Reading the interface of a minibinder against a Gordonia DUF1801 protein

The surface the binder covered on this target, a DUF1801 domain-containing protein from Gordonia, was made mostly of strands and loops. It offered tyrosines and methionines for nonpolar contact, along with arginines, lysines and histidines for polar partners. The binder, an 88-residue helical miniprotein, met it mainly through its second and fourth helices.

Target sequence: MRPSEAPIEEVLDRAVGPRRDEADELVALLGEISGHRPVLWAGRMIGFGEYEYRYASGHGGRAPELAFAPGPKNHTIYLVSDFATQWPDLIDRLGKCRVAKSCLHVTRLRDVDLAVLTTLLERSLAQTRSSHGG

Starting binder: GSFIEKIADFVIYLIAVYGLTLPQIDELGDVLAKNVSPKEFAKIYLGAKRKVKKDYDDDDEINEKIEILLNVYIEKSPDKDTDELKKL

Structure prediction before any mutation:
């Protein structure tokens, strides 16, 4: 996948009601943590930074260092694989969310501890940069 | 089931059960772009969407990853006729 020049507004309005302002907050937060401007990825995600990867299959590509997808029912925040196993204490303190293998689903940003979320994003970013950027 | 149905089942397993990362979704899209036509992919996509609706209560997370996969397939298929896929 590759970054798009299309405006992120194409996906921001997928967040409805109170989540619309929360999507703007997440754009600001991920931008501050990463030091990168928001870019549309795969027509769904707002991504920050980029790295190159290559699998043993010979497949390679680019991916955002941090990303989230605004949605009508929740925010999907993309993180390193198995982040909950790596940082269970952060997950225990985070608040109301649904944890998957490589993403976090947050219905309302007000239901999570923002300082804990910031730490989790910083840890995920650092691991991504260490694995792919040296 | 058919070849198309088997691929749709495998796509749903990878997304819903295994839990693919973004690079892994990109790899899956690349493999599909090299091995299936846009018409075949449309059938896989629609089959996957039906399975999510039937078996996963139309889960938003799973649907979102299917939409990412669709967009990656289109992105990896610049020399193919993907006009009908873009309408999905």

All structures and effects on binding described here came from computation, and none was measured. Each round made swaps in the parent, the best binder up to that point.

Round 1 changed E to S at position 61 and K to H at position 65, both in helix 4. E61 had formed a salt bridge with target R98 and a hydrogen bond with target H105, while K65 only grazed the target. The pair was predicted to strengthen binding and became the parent. S61 kept the H105 bond, and H65 rested against target Y78. Ring contact may have outweighed the lost salt bridge, though neither swap was tested alone.

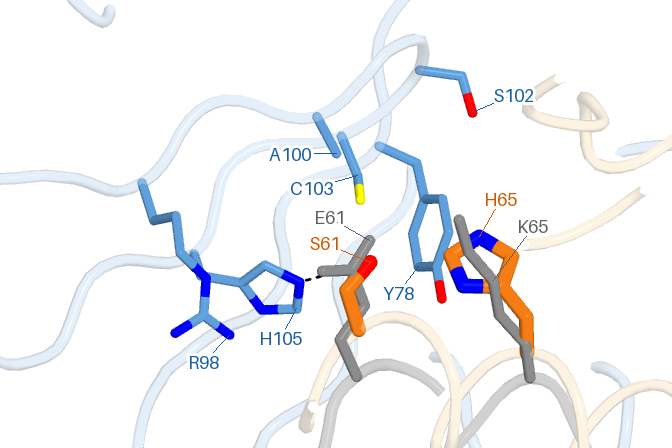
E to S at 61 and K to H at 65 near target Y78, R98 and H105, with old side chains gray, new ones orange and target residues blue. The close-ups each come from a single predicted structure, whose polar contacts are dashed; the discussion ignores those that don't recur across predictions.

Round 2 made Q to V at position 24 and E to D at position 27, in helix 2. Q24 had brushed target Y55, and E27 lay against target Y55 and H59 while hydrogen bonding to S57. The variant came out behind in the prediction. V24 gained a backbone bond to Y55, and D27 bonded to H59 instead of S57. Binder E75 lost a salt bridge with target R2, but no clear cause emerged.

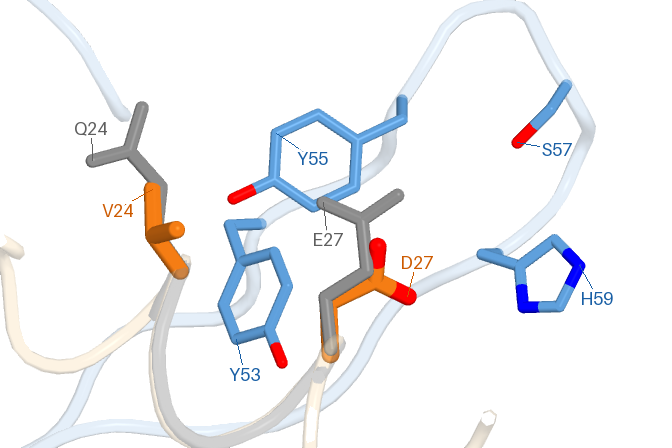
Q to V at 24 and E to D at 27, with target Y55, S57 and H59.

Round 3 combined S to E at position 61 with N to E at position 71. S61 had bonded to target H105, and N71 to the backbone of target A42. Binding was predicted to weaken. E61 recovered the R98 salt bridge, but E71 lost the backbone bond, plausibly because a carboxylate cannot donate a hydrogen bond as an amide can.

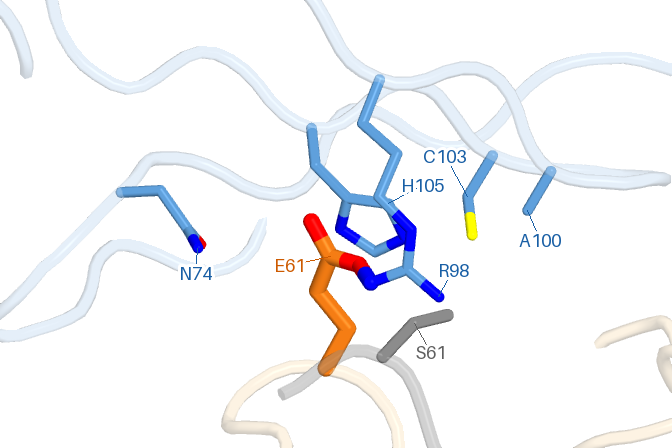
S to E at 61, with target R98 and H105.

In round 4 the swaps were E to S at position 67 and I to V at position 68. Both old residues had leaned on target R44, and I68 also on target M45. This pair fell behind the parent in the prediction. S67 still met R44, but V68 reached neither partner, suggesting that valine was too short. Binder L20 also lost its backbone bond to target S102.

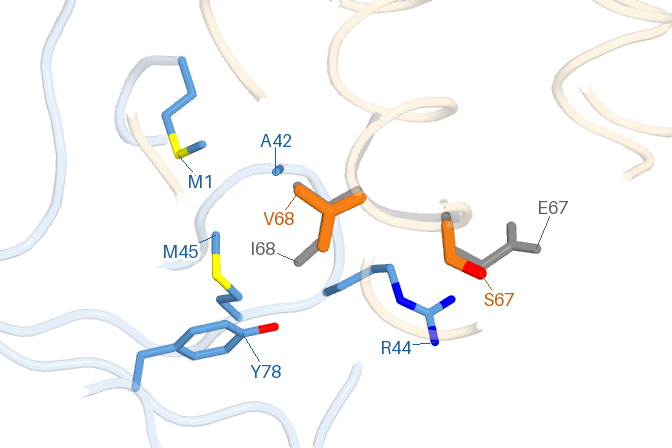
E to S at 67 and I to V at 68, with target R44 and M45.

Round 5 tried H to Q at position 65 and E to A at position 75. H65 had rested on target Y78, while E75 touched target M1 and held R2 through a backbone hydrogen bond and a salt bridge. The prediction was for weaker binding. Q65 only skimmed Y78 and A75 had no lasting contact, so either loss could have been responsible.

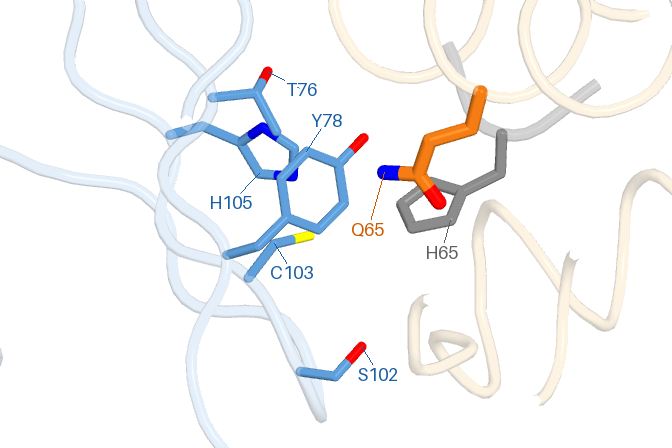
H to Q at 65, with target Y78 and C103.

Round 6 paired E to K at position 27 with E to M at position 75, replacing the acids that bonded to target S57 and R2. It came out behind in the prediction. K27 stayed against target Y55 and H59 without the S57 bond, and M75 let go of M1 and R2. Removing negative charge probably suited this basic surface poorly.

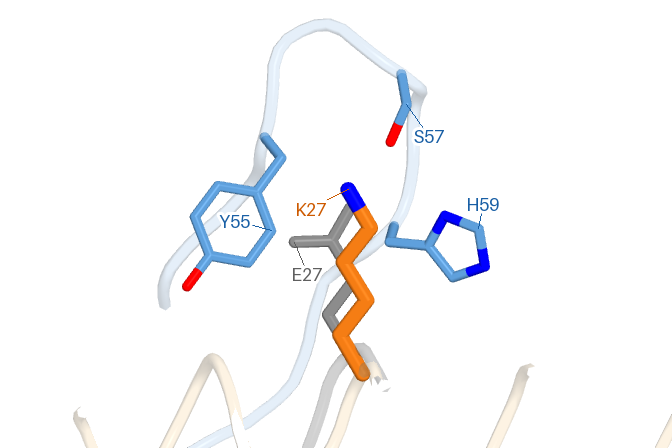
E to K at 27, with target Y55, S57 and H59.

Round 7 brought P to S at position 23 and E to D at position 27. P23 had sat against target Y53 and Y55, and E27 against Y55 and H59. Predicted binding was essentially unchanged, and the parent stayed. S23 hydrogen bonded to both tyrosines and D27 made a backbone bond to Y53, perhaps just offsetting the lost proline contact and S57 bond.

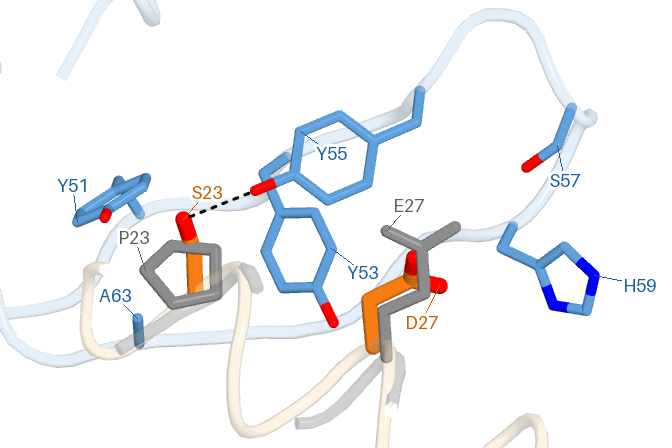
P to S at 23 and E to D at 27, with target Y53, Y55 and H59.

Round 8 made D to E at position 60 and E to I at position 75. D60 had formed a salt bridge with target K73, and E75 held the target's N terminus. The swaps were predicted to weaken binding. E60 traded its salt bridge for hydrogen bonds to K73 and N74, while I75 scarcely reached R2. The repeated losses hinted that E75 mattered, although it never changed alone.

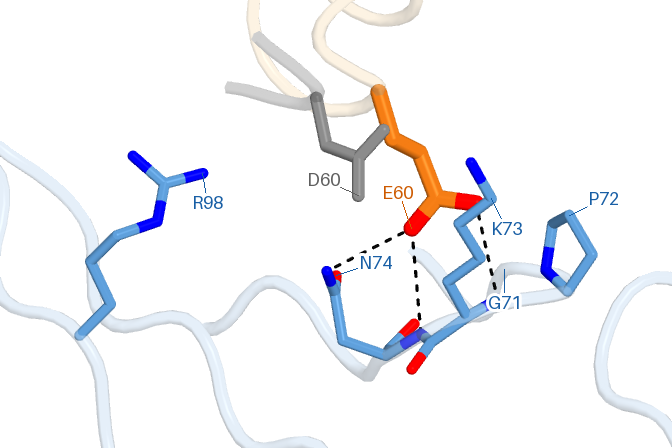
D to E at 60, with target P72, K73 and N74.

Round 9 changed Y to K at position 18 and K to R at position 34. Y18 had only brushed target K101, and K34 had no stable partner. The design came out ahead in the prediction and became the parent. K18 remained peripheral, whereas R34 lay against target H59 and hydrogen bonded to it. Arginine's long, flat-ended side chain offered the more visible explanation, though the swaps were not separated. The salt bridge from binder E75 to target R2 disappeared, so it was apparently dispensable.

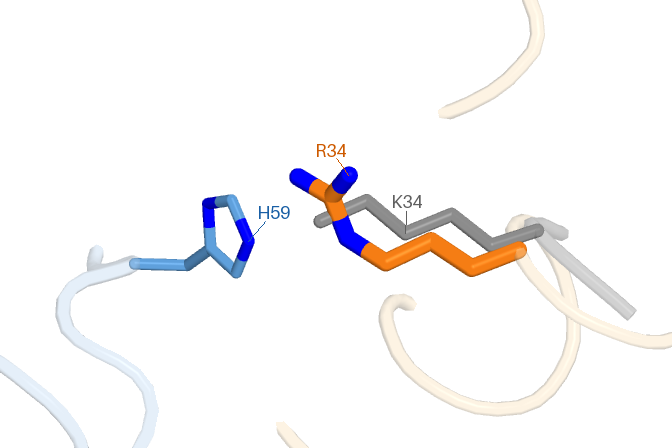
K to R at 34, with target H59.

Round 10 took D to N at position 26 and D to E at position 30. D26 had hydrogen bonded to target Y53, Y55 and the backbone of M1, and D30 touched Y55. Binding was predicted to weaken greatly. N26 kept bonds to M1 and Y53 but lost Y55, E30 lost steady contact, and binder E67 lost its salt bridge with target R44. One possible reason was that the target's N terminus favored a charged partner at 26.

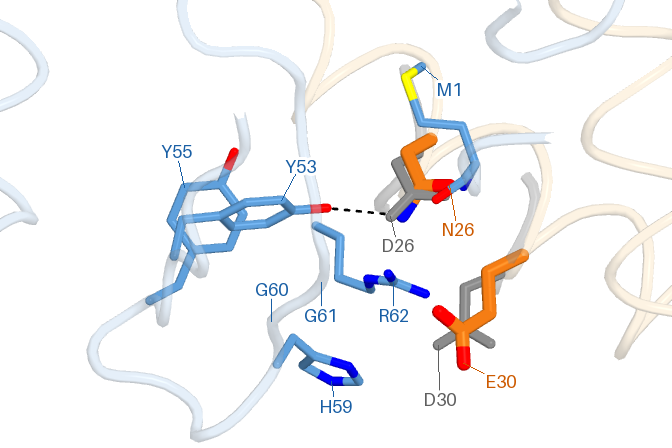
D to N at 26 and D to E at 30, with target M1, Y53 and Y55.

Round 11 shortened two acids, E to D at position 27 and E to D at position 67. E27 had contacted target Y55, including through a backbone bond, and E67 formed a salt bridge with target R44. The prediction put the variant level with the parent, which was retained. D27 still touched Y55 without that bond, and D67 kept the salt bridge, so the shorter acids seemed adequate.

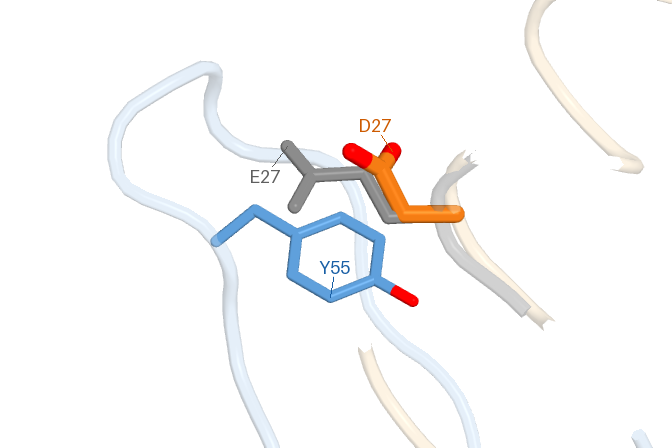
E to D at 27, with target Y55.

Round 12 joined E to T at position 64 with E to D at position 67. E64 had formed salt bridges with target R14 and R44, and E67 with R44. These swaps were predicted to strengthen binding and were carried forward. T64 made only glancing contacts, D67 held R44, and binder S61 and H65 gained hydrogen bonds to target R98 and Y78. Since D67 had appeared in a neutral pair, T64 was the likelier contributor, perhaps by letting helix 4 settle differently.

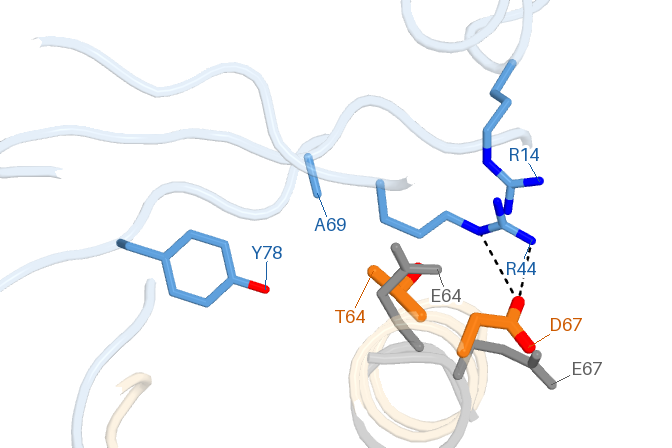
E to T at 64 and E to D at 67, with target R14, R44 and Y78.

Round 13 tested R to S at position 34 and D to E at position 57. R34 had bonded to target H59, and D57 grazed target K73. Predicted binding held about steady, leaving the parent in place. Neither new residue kept a contact, but binder D30 took over the H59 bond, which may have compensated.

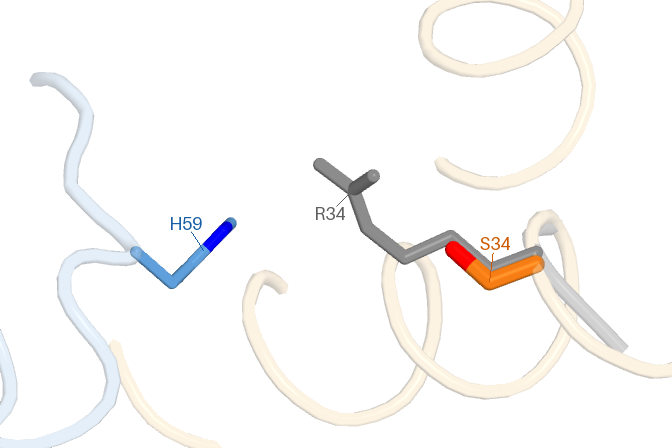
R to S at 34, with target H59.

Round 14 introduced L to E at position 22 and D to W at position 26. L22 had nestled among target M1, M45, P64 and Y78, and D26 bonded to M1 and Y53. The variant came out far behind in the prediction. It could not be placed reliably on the target, so its contacts were unknown. A charge in a nonpolar pocket and a bulky ring in a small polar site were both plausible causes.

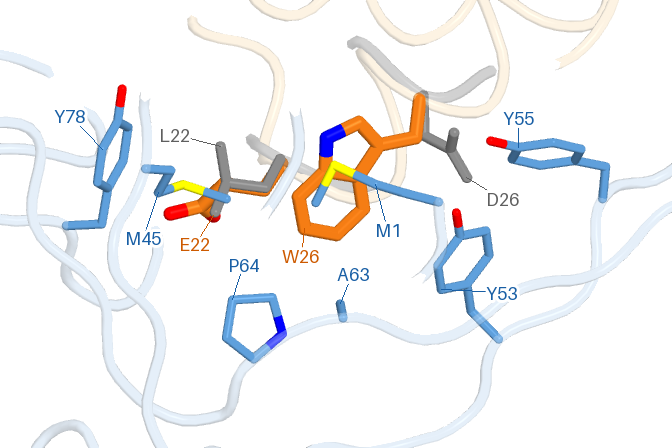
L to E at 22 and D to W at 26, with target M1, M45, Y53, P64 and Y78.

Round 15 made S to L at position 2 and L to K at position 46, where neither residue had a steady target partner. The prediction showed no real change, and the parent stood. The new side chains also stayed clear of the interface, which probably explained the indifference.

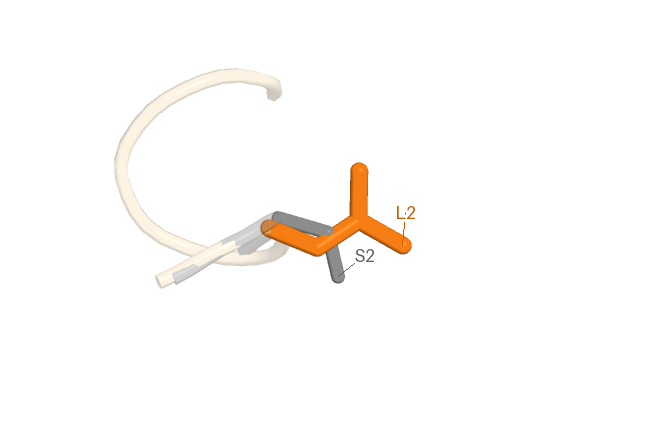
S to L at 2, with no target residue near enough to draw.

Round 16 swapped D to L at position 60 and H to I at position 65. D60 had touched target P72 and bonded to the K73 backbone, while H65 both leaned on and bonded to target Y78. Much weaker binding was predicted. L60 kept only nonpolar contact, I65 hardly met Y78, and binder L20 lost its bond to target S102. The likely cost was that neither greasy side chain could hydrogen bond.

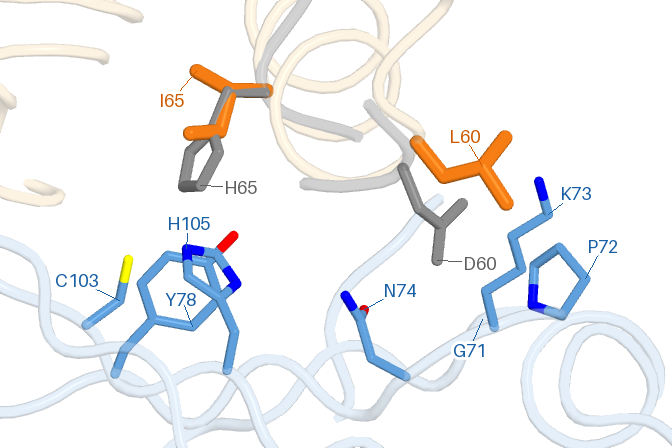
D to L at 60 and H to I at 65, with target P72, K73 and Y78.

Round 17 combined E to D at position 27 with D to V at position 58. E27 had rested on target Y55, and D58 lay at the edge of target K73. The pair came out behind in the prediction. Both contacts persisted, though binder L20 lost its S102 bond. With D27 tolerated in two earlier pairs, suspicion fell on removing an acid near K73, but the contacts did not settle it.

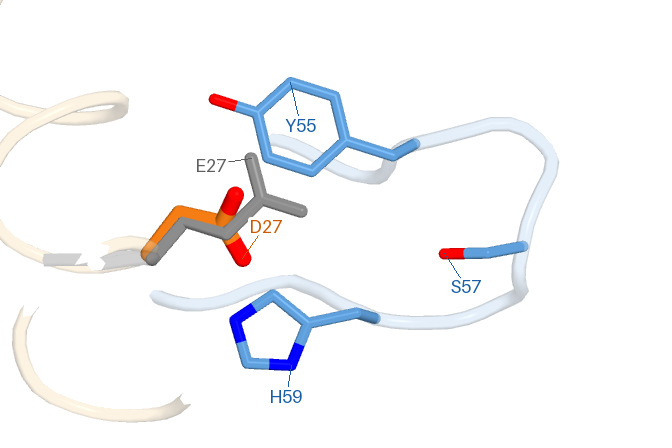
E to D at 27, with target Y55, S57 and H59.

Round 18 tried E to V at position 27 and R to F at position 34, which had contacted target Y55 and H59 respectively. The design roughly tied with the parent in the prediction and was not adopted. V27 spread over target Y53, Y55 and H59, possibly making up for F34 losing contact and binder L20 losing its S102 bond.

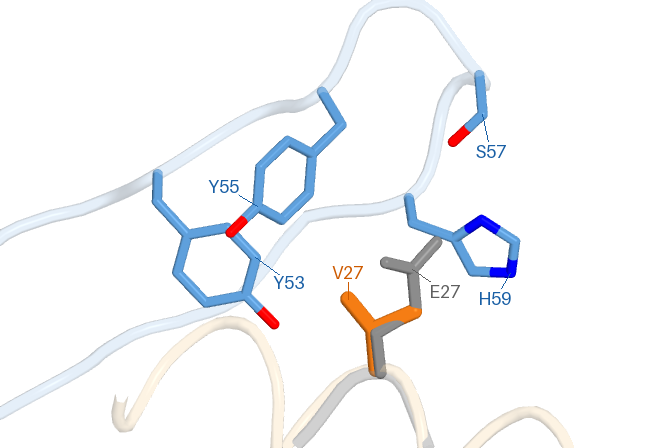
E to V at 27, with target Y53, Y55 and H59.

The best design overall was therefore that of round 12, carrying K18, R34, S61, T64, H65 and D67. It came out far ahead of the start in the prediction, with a confidently modelled interface.

Final binder: GSFIEKIADFVIYLIAVKGLTLPQIDELGDVLARNVSPKEFAKIYLGAKRKVKKDYDDDDSINTHIDILLNVYIEKSPDKDTDELKKL

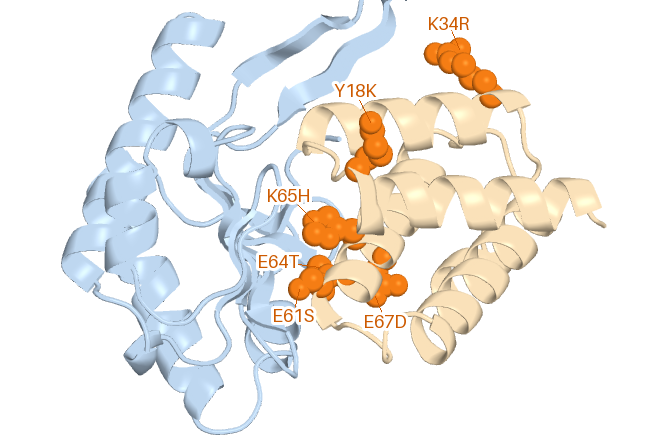
The final complex, with the target pale blue, the binder pale orange and side chains that differ from the start as orange spheres.

Although paired swaps left individual credit uncertain, the predictions favored a consistent pattern. In helix 2, they favored leucine at 22 in the pocket of target M1, M45, P64 and Y78, aspartate at 26 beside target M1 and Y53, and a partner for target H59, such as arginine at 34. Positions 23 and 27 accepted some variety.

In helix 4, they favored aspartate at 60 by target K73, small hydroxyl side chains at 61 and 64, and histidine at 65 against target Y78. They also favored an acid at 67 for target R44, isoleucine at 68 against target M45, asparagine at 71 for the target A42 backbone, and glutamate at 75 by target R2. The changes to avoid were charge at 22, bulk or loss of charge at 26, a shorter side chain at 68, and nonpolar residues at 60, 65 or 75. Salt bridges alone were a poor guide, since every predicted improvement gave up at least one.